Side-chain substitutions in a minibinder against a ComK family protein

The starting design is a 67-residue minibinder that lays a short strand alongside a strand of its target, a ComK family protein from Mycoplasmatota, and rests two helices on the neighboring surface. All structures and binding outcomes here are computed predictions, not measurements.

Target sequence: MIQYIENTAEGSILYQEGAIIKLTISNLSYIKKKCIESLFTYDGYLKAIHKKLGFRYKVPVYIDDVTLMIPTKRVRDYDNIWINYASICELIEGLEGTDIIFYGNRQIHLKNSYQTLKKQIDELERIRFIKVKHFHS

Starting binder sequence: RRRVFVNKDAPFVIAELERQMDRAADRMRRGDDVEAAAREYESLASQLGTVERSVAEQARREAEERQ

Computed backbone of the complex, before any changes:
């Protein structure tokens, strides 16, 4: 289960509980690859979410129940980090951003406000609700 | 003083990890890439255990706070 993915000069680093994996592709390229493995395209997903829900900025990506990816900046920004909501145990509001505690106790600090990250989590819940409702019958 | 969000969606994560473990077990039964399937199964079981321990710790903490 992915915790977060940051870019490097040589590609990206994928953080998991008990593992750190160097990738030769960018974090955005990795997300696009995961979308295709789940039989959809990232760009098609963004168009559908915008049309259905009106979300256009730092849109969370629902891939499966263990891969719910939130971009912390614009997805084309080198310093964007993708965090996986499925692996997040807690968010803790700080004076200058938010601490993310993953299952297994890895922790990172983001300059994003608690309110901004909570809004993106709420967007993921709305997306999941629509997908569950659509396929549940 | 500061807000804390505690993730309540652990049941969905647990269910999906269990499904992925079942698929790895099926690959081993079929003889499909048995060594990789076994490593995947063990990794998923470890991740499942970590999530379950975190949930149990949270539940214990919440019960103590009510006293």
């Amino acid at each position: 289960m992915i915790q977060y993915i940051e870019n490097t000069a040589e590609g990206s680093i994928l953080y998991q509980e008990g593992a750190i994996i160097k990738l030769t592709i960018s974090n955005l390229s990795y997300i696009k690859k995961k979308c295709i493995e789940s039989l959809f395209t990232y760009d098609g997903y963004l168009k559908a979410i915008h049309k259905k829900l009106g979300f256009r900025y730092k849109v969370p990506v629902y891939i499966d129940d263990v891969t719910l990816m939130i971009p912390t900046k614009r997805v084309r920004d080198y310093d964007n980090i993708w965090i996986n909501y499925a692996s997040i145990c807690e968010l803790i509001e700080g004076l200058e951003g938010t601490d993310i505690i993953f299952y297994g106790n890895r922790q990172i600090h983001l300059k994003n406000s608690y309110q901004t990250l909570k809004k993106q989590i709420d967007e993921l819940e709305r997306i999941r609700f629509i997908k569950v409702k659509h396929f549940h019958s | 003083r500061r807000r804390v969000f505690v993730n309540k969606d652990a049941p969905f994560v647990i269910a999906e990890l269990e499904r992925q473990m079942d698929r790895a077990a099926d690959r081993m039964r079929r003889g499909d890439d048995v060594e990789a399937a076994a490593r995947e199964y063990e990794s998923l079981a470890s991740q499942l255990g970590t999530v379950e321990r975190s949930v149990a710790e949270q539940a214990r903490r919440e019960a103590e706070e009510r006293q």

Binder R3 and F5 pair backbone to backbone with target E93 and L91, and binder N7 continues the pairing with target C89. The binder's first helix lies against target D65, V66, Y85 and A86, while its second meets target M1, E17 and Y103. Each mutant is compared with the parent, meaning the best design so far.

N7->I, in the loop after the binder's strand, underperforms the parent in silico by a wide margin. Asparagine hydrogen-bonds to the side chain of target Y85 and the backbones of Y85 and I88. Isoleucine's side chain cannot do this, which may explain why no reliable pose emerges.

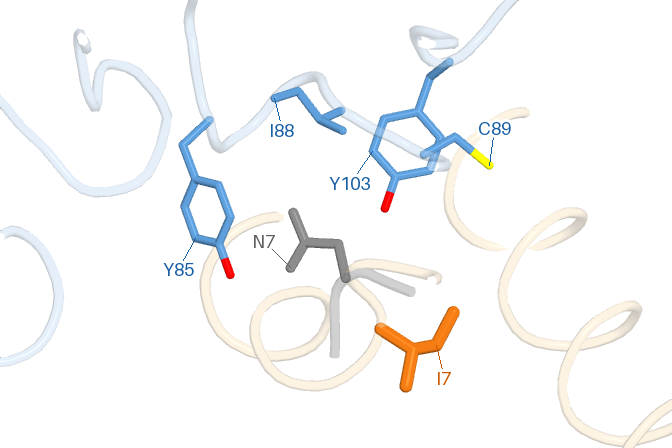
N7->I, with the old side chain in gray, the new one in orange, and target Y85, I88, C89 and Y103 in blue. In every panel, a dashed line is a polar contact in that particular model; the discussion ignores those that don't recur across predictions.

R66->Q, near the end of the second helix, performs about the same as the parent and is not kept. Neither side chain makes lasting contact with the target.

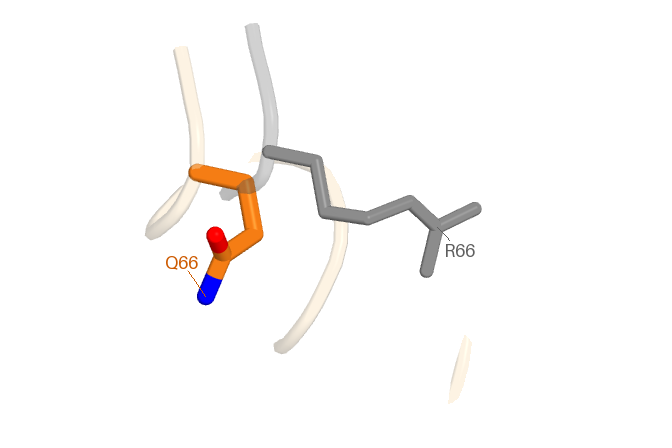
R66->Q, with no target residue close enough to be drawn.

Q20->F, in the first helix, underperforms. Glutamine only grazes target D64 and V66, whereas phenylalanine rests against V66. That looks like a reasonable hydrophobic match, so the contacts do not explain the decline.

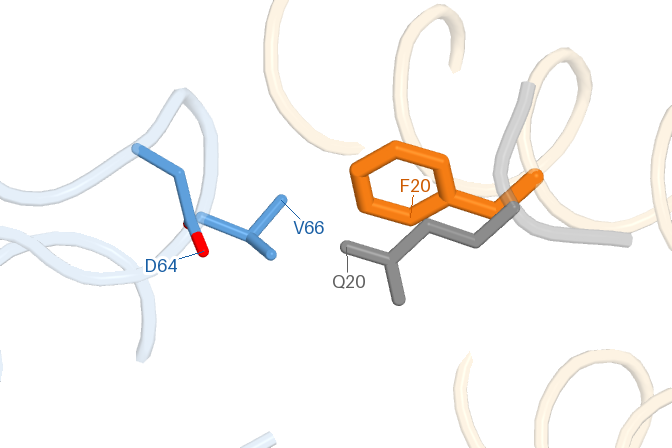
Q20->F beside target D64 and V66.

With N7->F in the loop, the mutant greatly underperforms and cannot be placed reliably on the target. Like isoleucine, phenylalanine lacks the amide that bonds to target Y85 and I88, and a larger nonpolar surface appears to be no replacement.

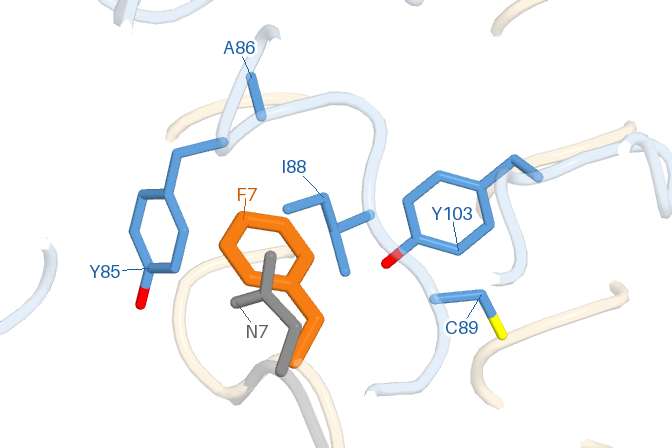
N7->F among target Y85, A86, I88, C89 and Y103.

The strand substitution R3->V underperforms in silico. Arginine forms a salt bridge with target E93 and lies against Y114, but valine sits against target E90. Binder R2 now pairs with target E93, and binder V4 with target L91, suggesting that the strand slips by one residue into a less favorable alignment.

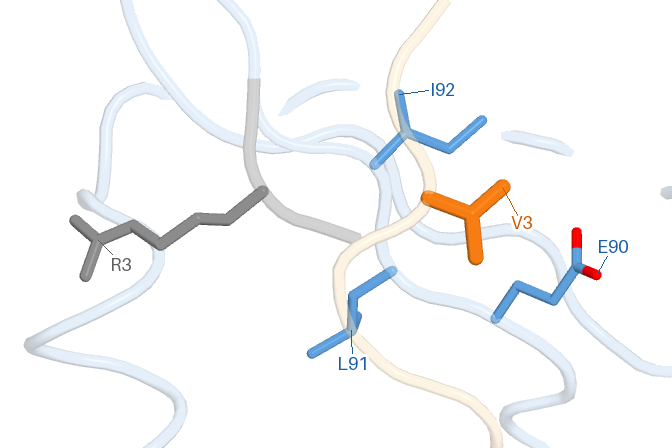
R3->V near target E90, L91 and I92, with the old binder laid onto the new pose.

Q47->R, in the second helix, underperforms severely. Glutamine touches target M1 and hydrogen-bonds to its backbone, while the arginine mutant has no dependable pose. The longer, charged side chain probably fits this spot poorly.

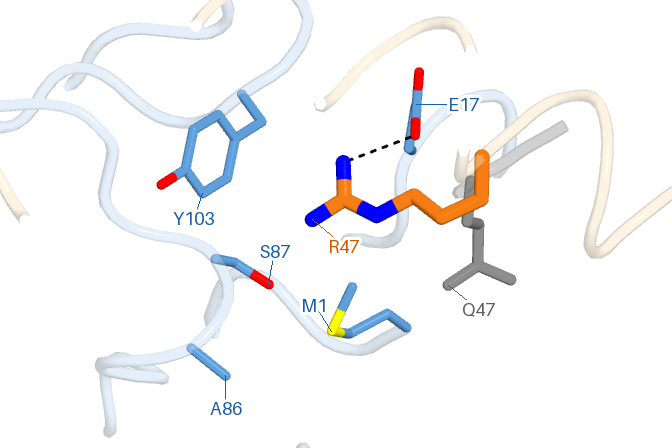
Q47->R near target M1, E17 and Y103.

F5->V, in the strand, outperforms the starting design and becomes the parent. Phenylalanine contacts target Y85, L91, Y114, K118 and I121. Valine retains just the backbone pairing with L91 and the packing against Y114. Elsewhere, binder V4 trades target I92 for E90, binder F12 meets target R128, and binder D9 loses its hydrogen bond to target Y85. Valine's preference for strands and its smaller size may let the binder settle more comfortably.

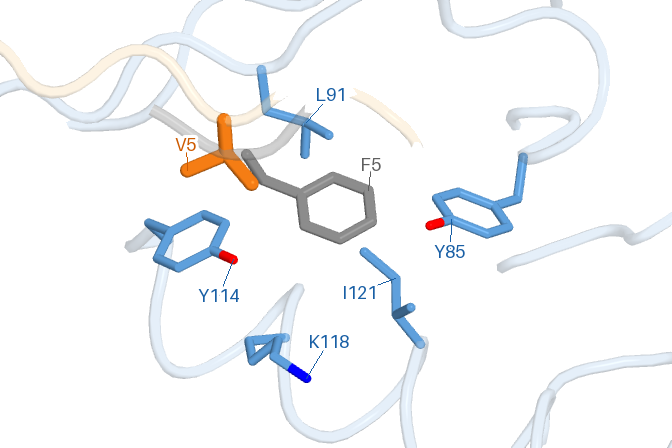
F5->V among target Y85, L91, Y114, K118 and I121.

On this parent, Q20->Y in the first helix underperforms heavily. Glutamine's faint contact with target D64 and V66 gives way to an uncertain pose. Together with the phenylalanine mutant, this suggests that aromatic bulk is unwelcome at this edge of the interface.

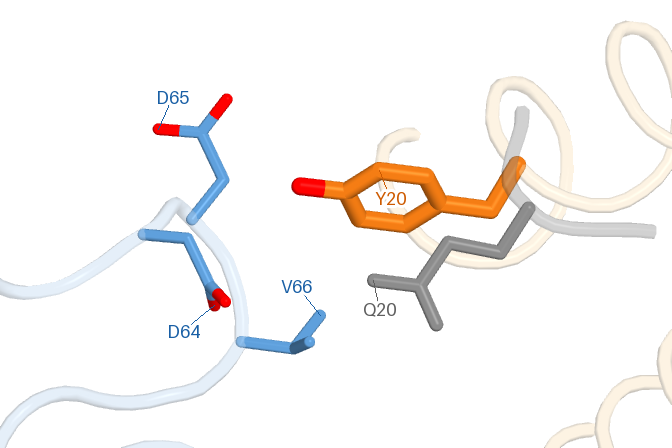
Q20->Y beside target D64, D65 and V66.

V5->S, in the strand, also underperforms by a large margin. Serine still pairs with target L91 and touches Y114, and it adds K118, so its own contacts do not explain the drop. Being polar and less inclined to form strands, it may lack what makes valine useful, since smallness alone seems insufficient.

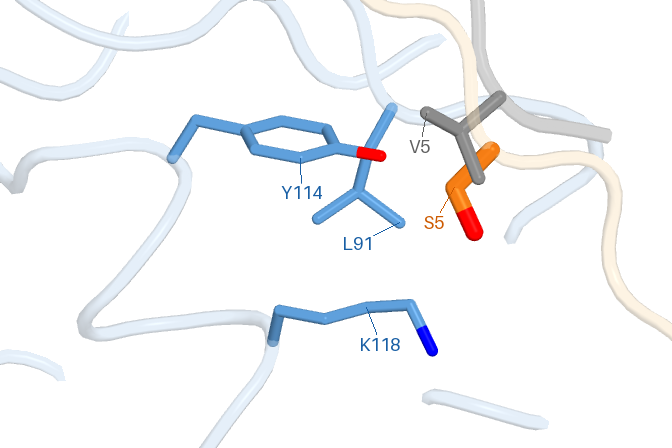
V5->S with target L91, Y114 and K118.

The loop mutant N7->D strongly underperforms. Aspartate has nearly asparagine's shape, yet it loses the hydrogen bonds to target Y85, I88 and C89 and merely brushes Y85 and E125. The strand pairing also shifts. A likely cause is that a carboxylate cannot donate hydrogen bonds to backbone carbonyls as an amide can.

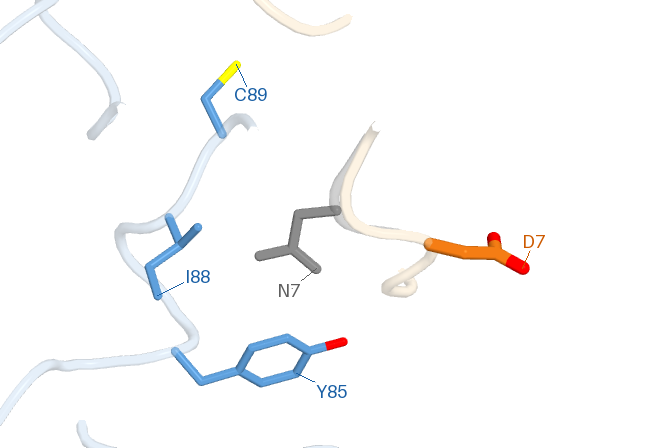
N7->D beside target Y85, I88 and C89.

D9->Y, at the start of the first helix, outperforms the parent in silico and is carried forward. Aspartate has a salt bridge with target R128 but sits near the like charge of target E125. Tyrosine hydrogen-bonds to target D65 and R128 and nestles against both, as well as L68 and Y85. Broader packing and relief from repulsion plausibly outweigh the lost salt bridge.

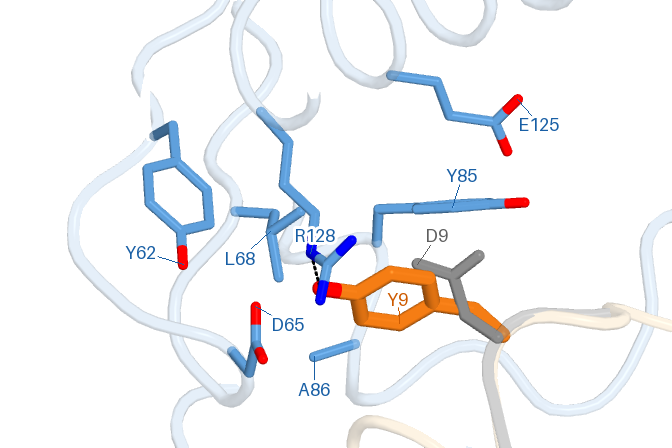
D9->Y among target D65, L68, Y85, E125 and R128.

R3->K, in the strand, comes out level with the parent, so arginine stays. Lysine preserves the backbone pairing with target E93 but loses the salt bridge and the contact with target Y114. Set beside the valine mutant, this suggests that strand alignment matters more than the charge pair.

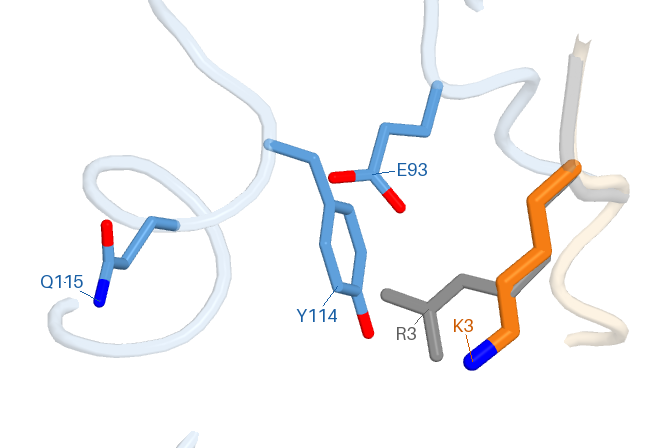
R3->K near target E93, Y114 and Q115.

Y9->N, in the first helix, underperforms sharply. Asparagine touches only target Y85, giving up tyrosine's hydrogen bonds to target D65 and R128 and most of its packing. Being uncharged is apparently not enough here, and the ring's reach probably matters too.

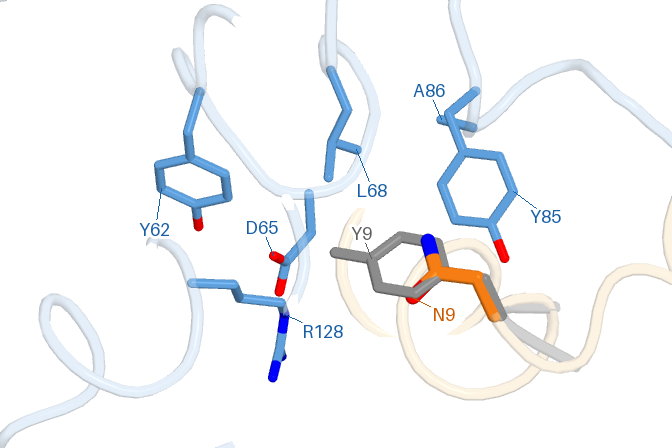
Y9->N among target D65, L68, Y85 and R128.

With V51->W in the second helix, the mutant falls far below the parent. Both side chains lie against target Y103, but the binder's strand shifts, and its R3 loses the backbone pairing and salt bridge with target E93. The bulky indole may disturb how the whole binder sits.

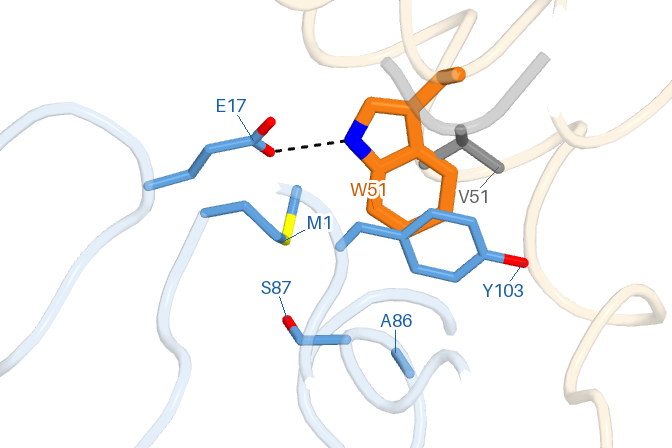
V51->W near target M1, E17 and Y103.

K8->P + E16->A, in the loop and first helix respectively, outperforms the parent and replaces it. Lysine has no stable target contact, while proline lightly touches target Y85 and may stiffen the turn into the helix. Glutamate sits near the acidic target residues D64 and D65, and alanine stays against D65 without that charge. Binder Y9 also gains a hydrogen bond to the backbone of target D65 and contact with target A86. Neither substitution is tested alone, so the gain cannot be assigned to either.

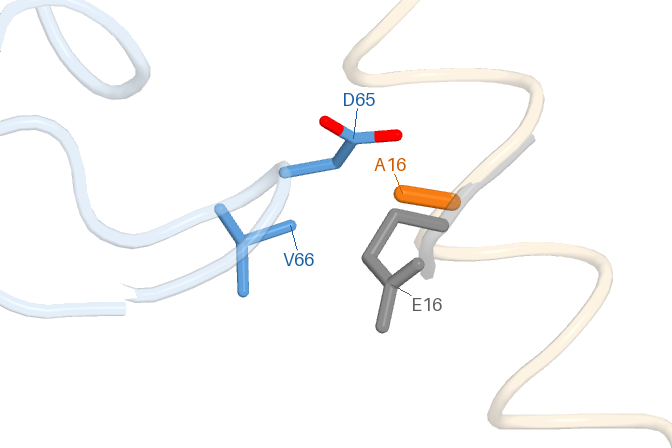
E16->A beside target D65 and V66.

F12->N, in the first helix, makes little difference in silico and is not adopted. Phenylalanine leans on target R128, whereas asparagine hardly reaches it, suggesting that this contact contributes little.

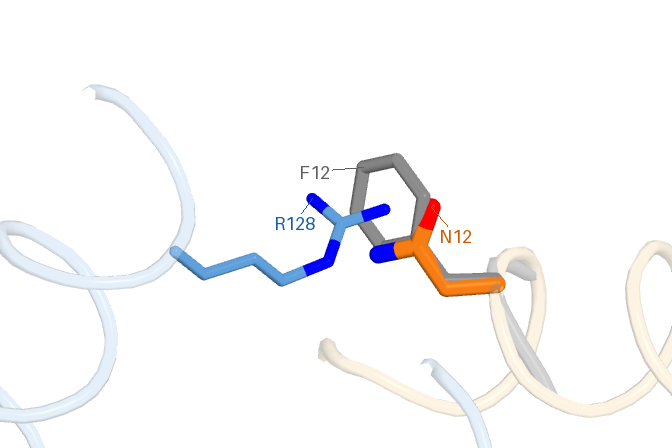
F12->N next to target R128.

The best design carries F5->V + K8->P + D9->Y + E16->A. It far outperforms the starting design in silico, and its interface is predicted with confidence.

Final binder sequence: RRRVVVNPYAPFVIAALERQMDRAADRMRRGDDVEAAAREYESLASQLGTVERSVAEQARREAEERQ

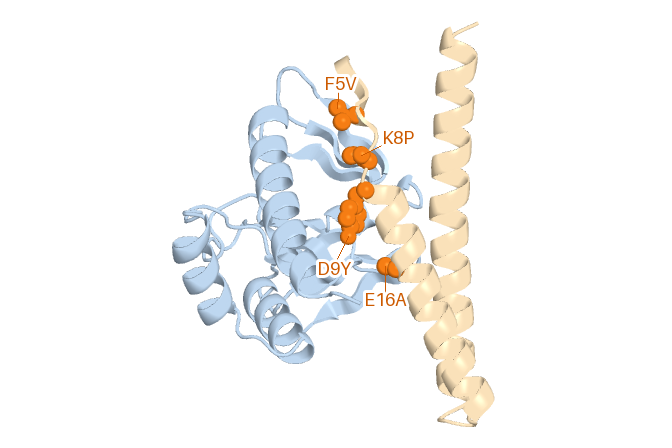
The final complex, with the target in pale blue, the binder in pale orange and the side chains that differ from the start as orange spheres.

Against this target, the predictions favor a binder strand whose positions 3 and 5 pair with target E93 and L91, with arginine or lysine at 3 and a compact, hydrophobic valine at 5. They favor asparagine's amide at binder position 7, bonding to target Y85 and I88, and tyrosine at 9, spanning target D65 and R128. Proline at binder position 8 and alanine at 16 are favored as a pair. In the final model, binder Q47 bonds to the backbone of target M1, and binder V51 rests on target Y103. Untested contacts add support: binder R19 with target D65, binder T50 with target E17, and binder Q58 and R61 with target E90.

The predictions disfavor valine at binder position 3, serine at 5, nonpolar or acidic side chains at 7, short polar ones at 9, aromatics at 20, arginine at 47 and tryptophan at 51. More broadly, they suggest avoiding changes that shift the strand pairing and, more tentatively, negative charge near target D64, D65 and E125.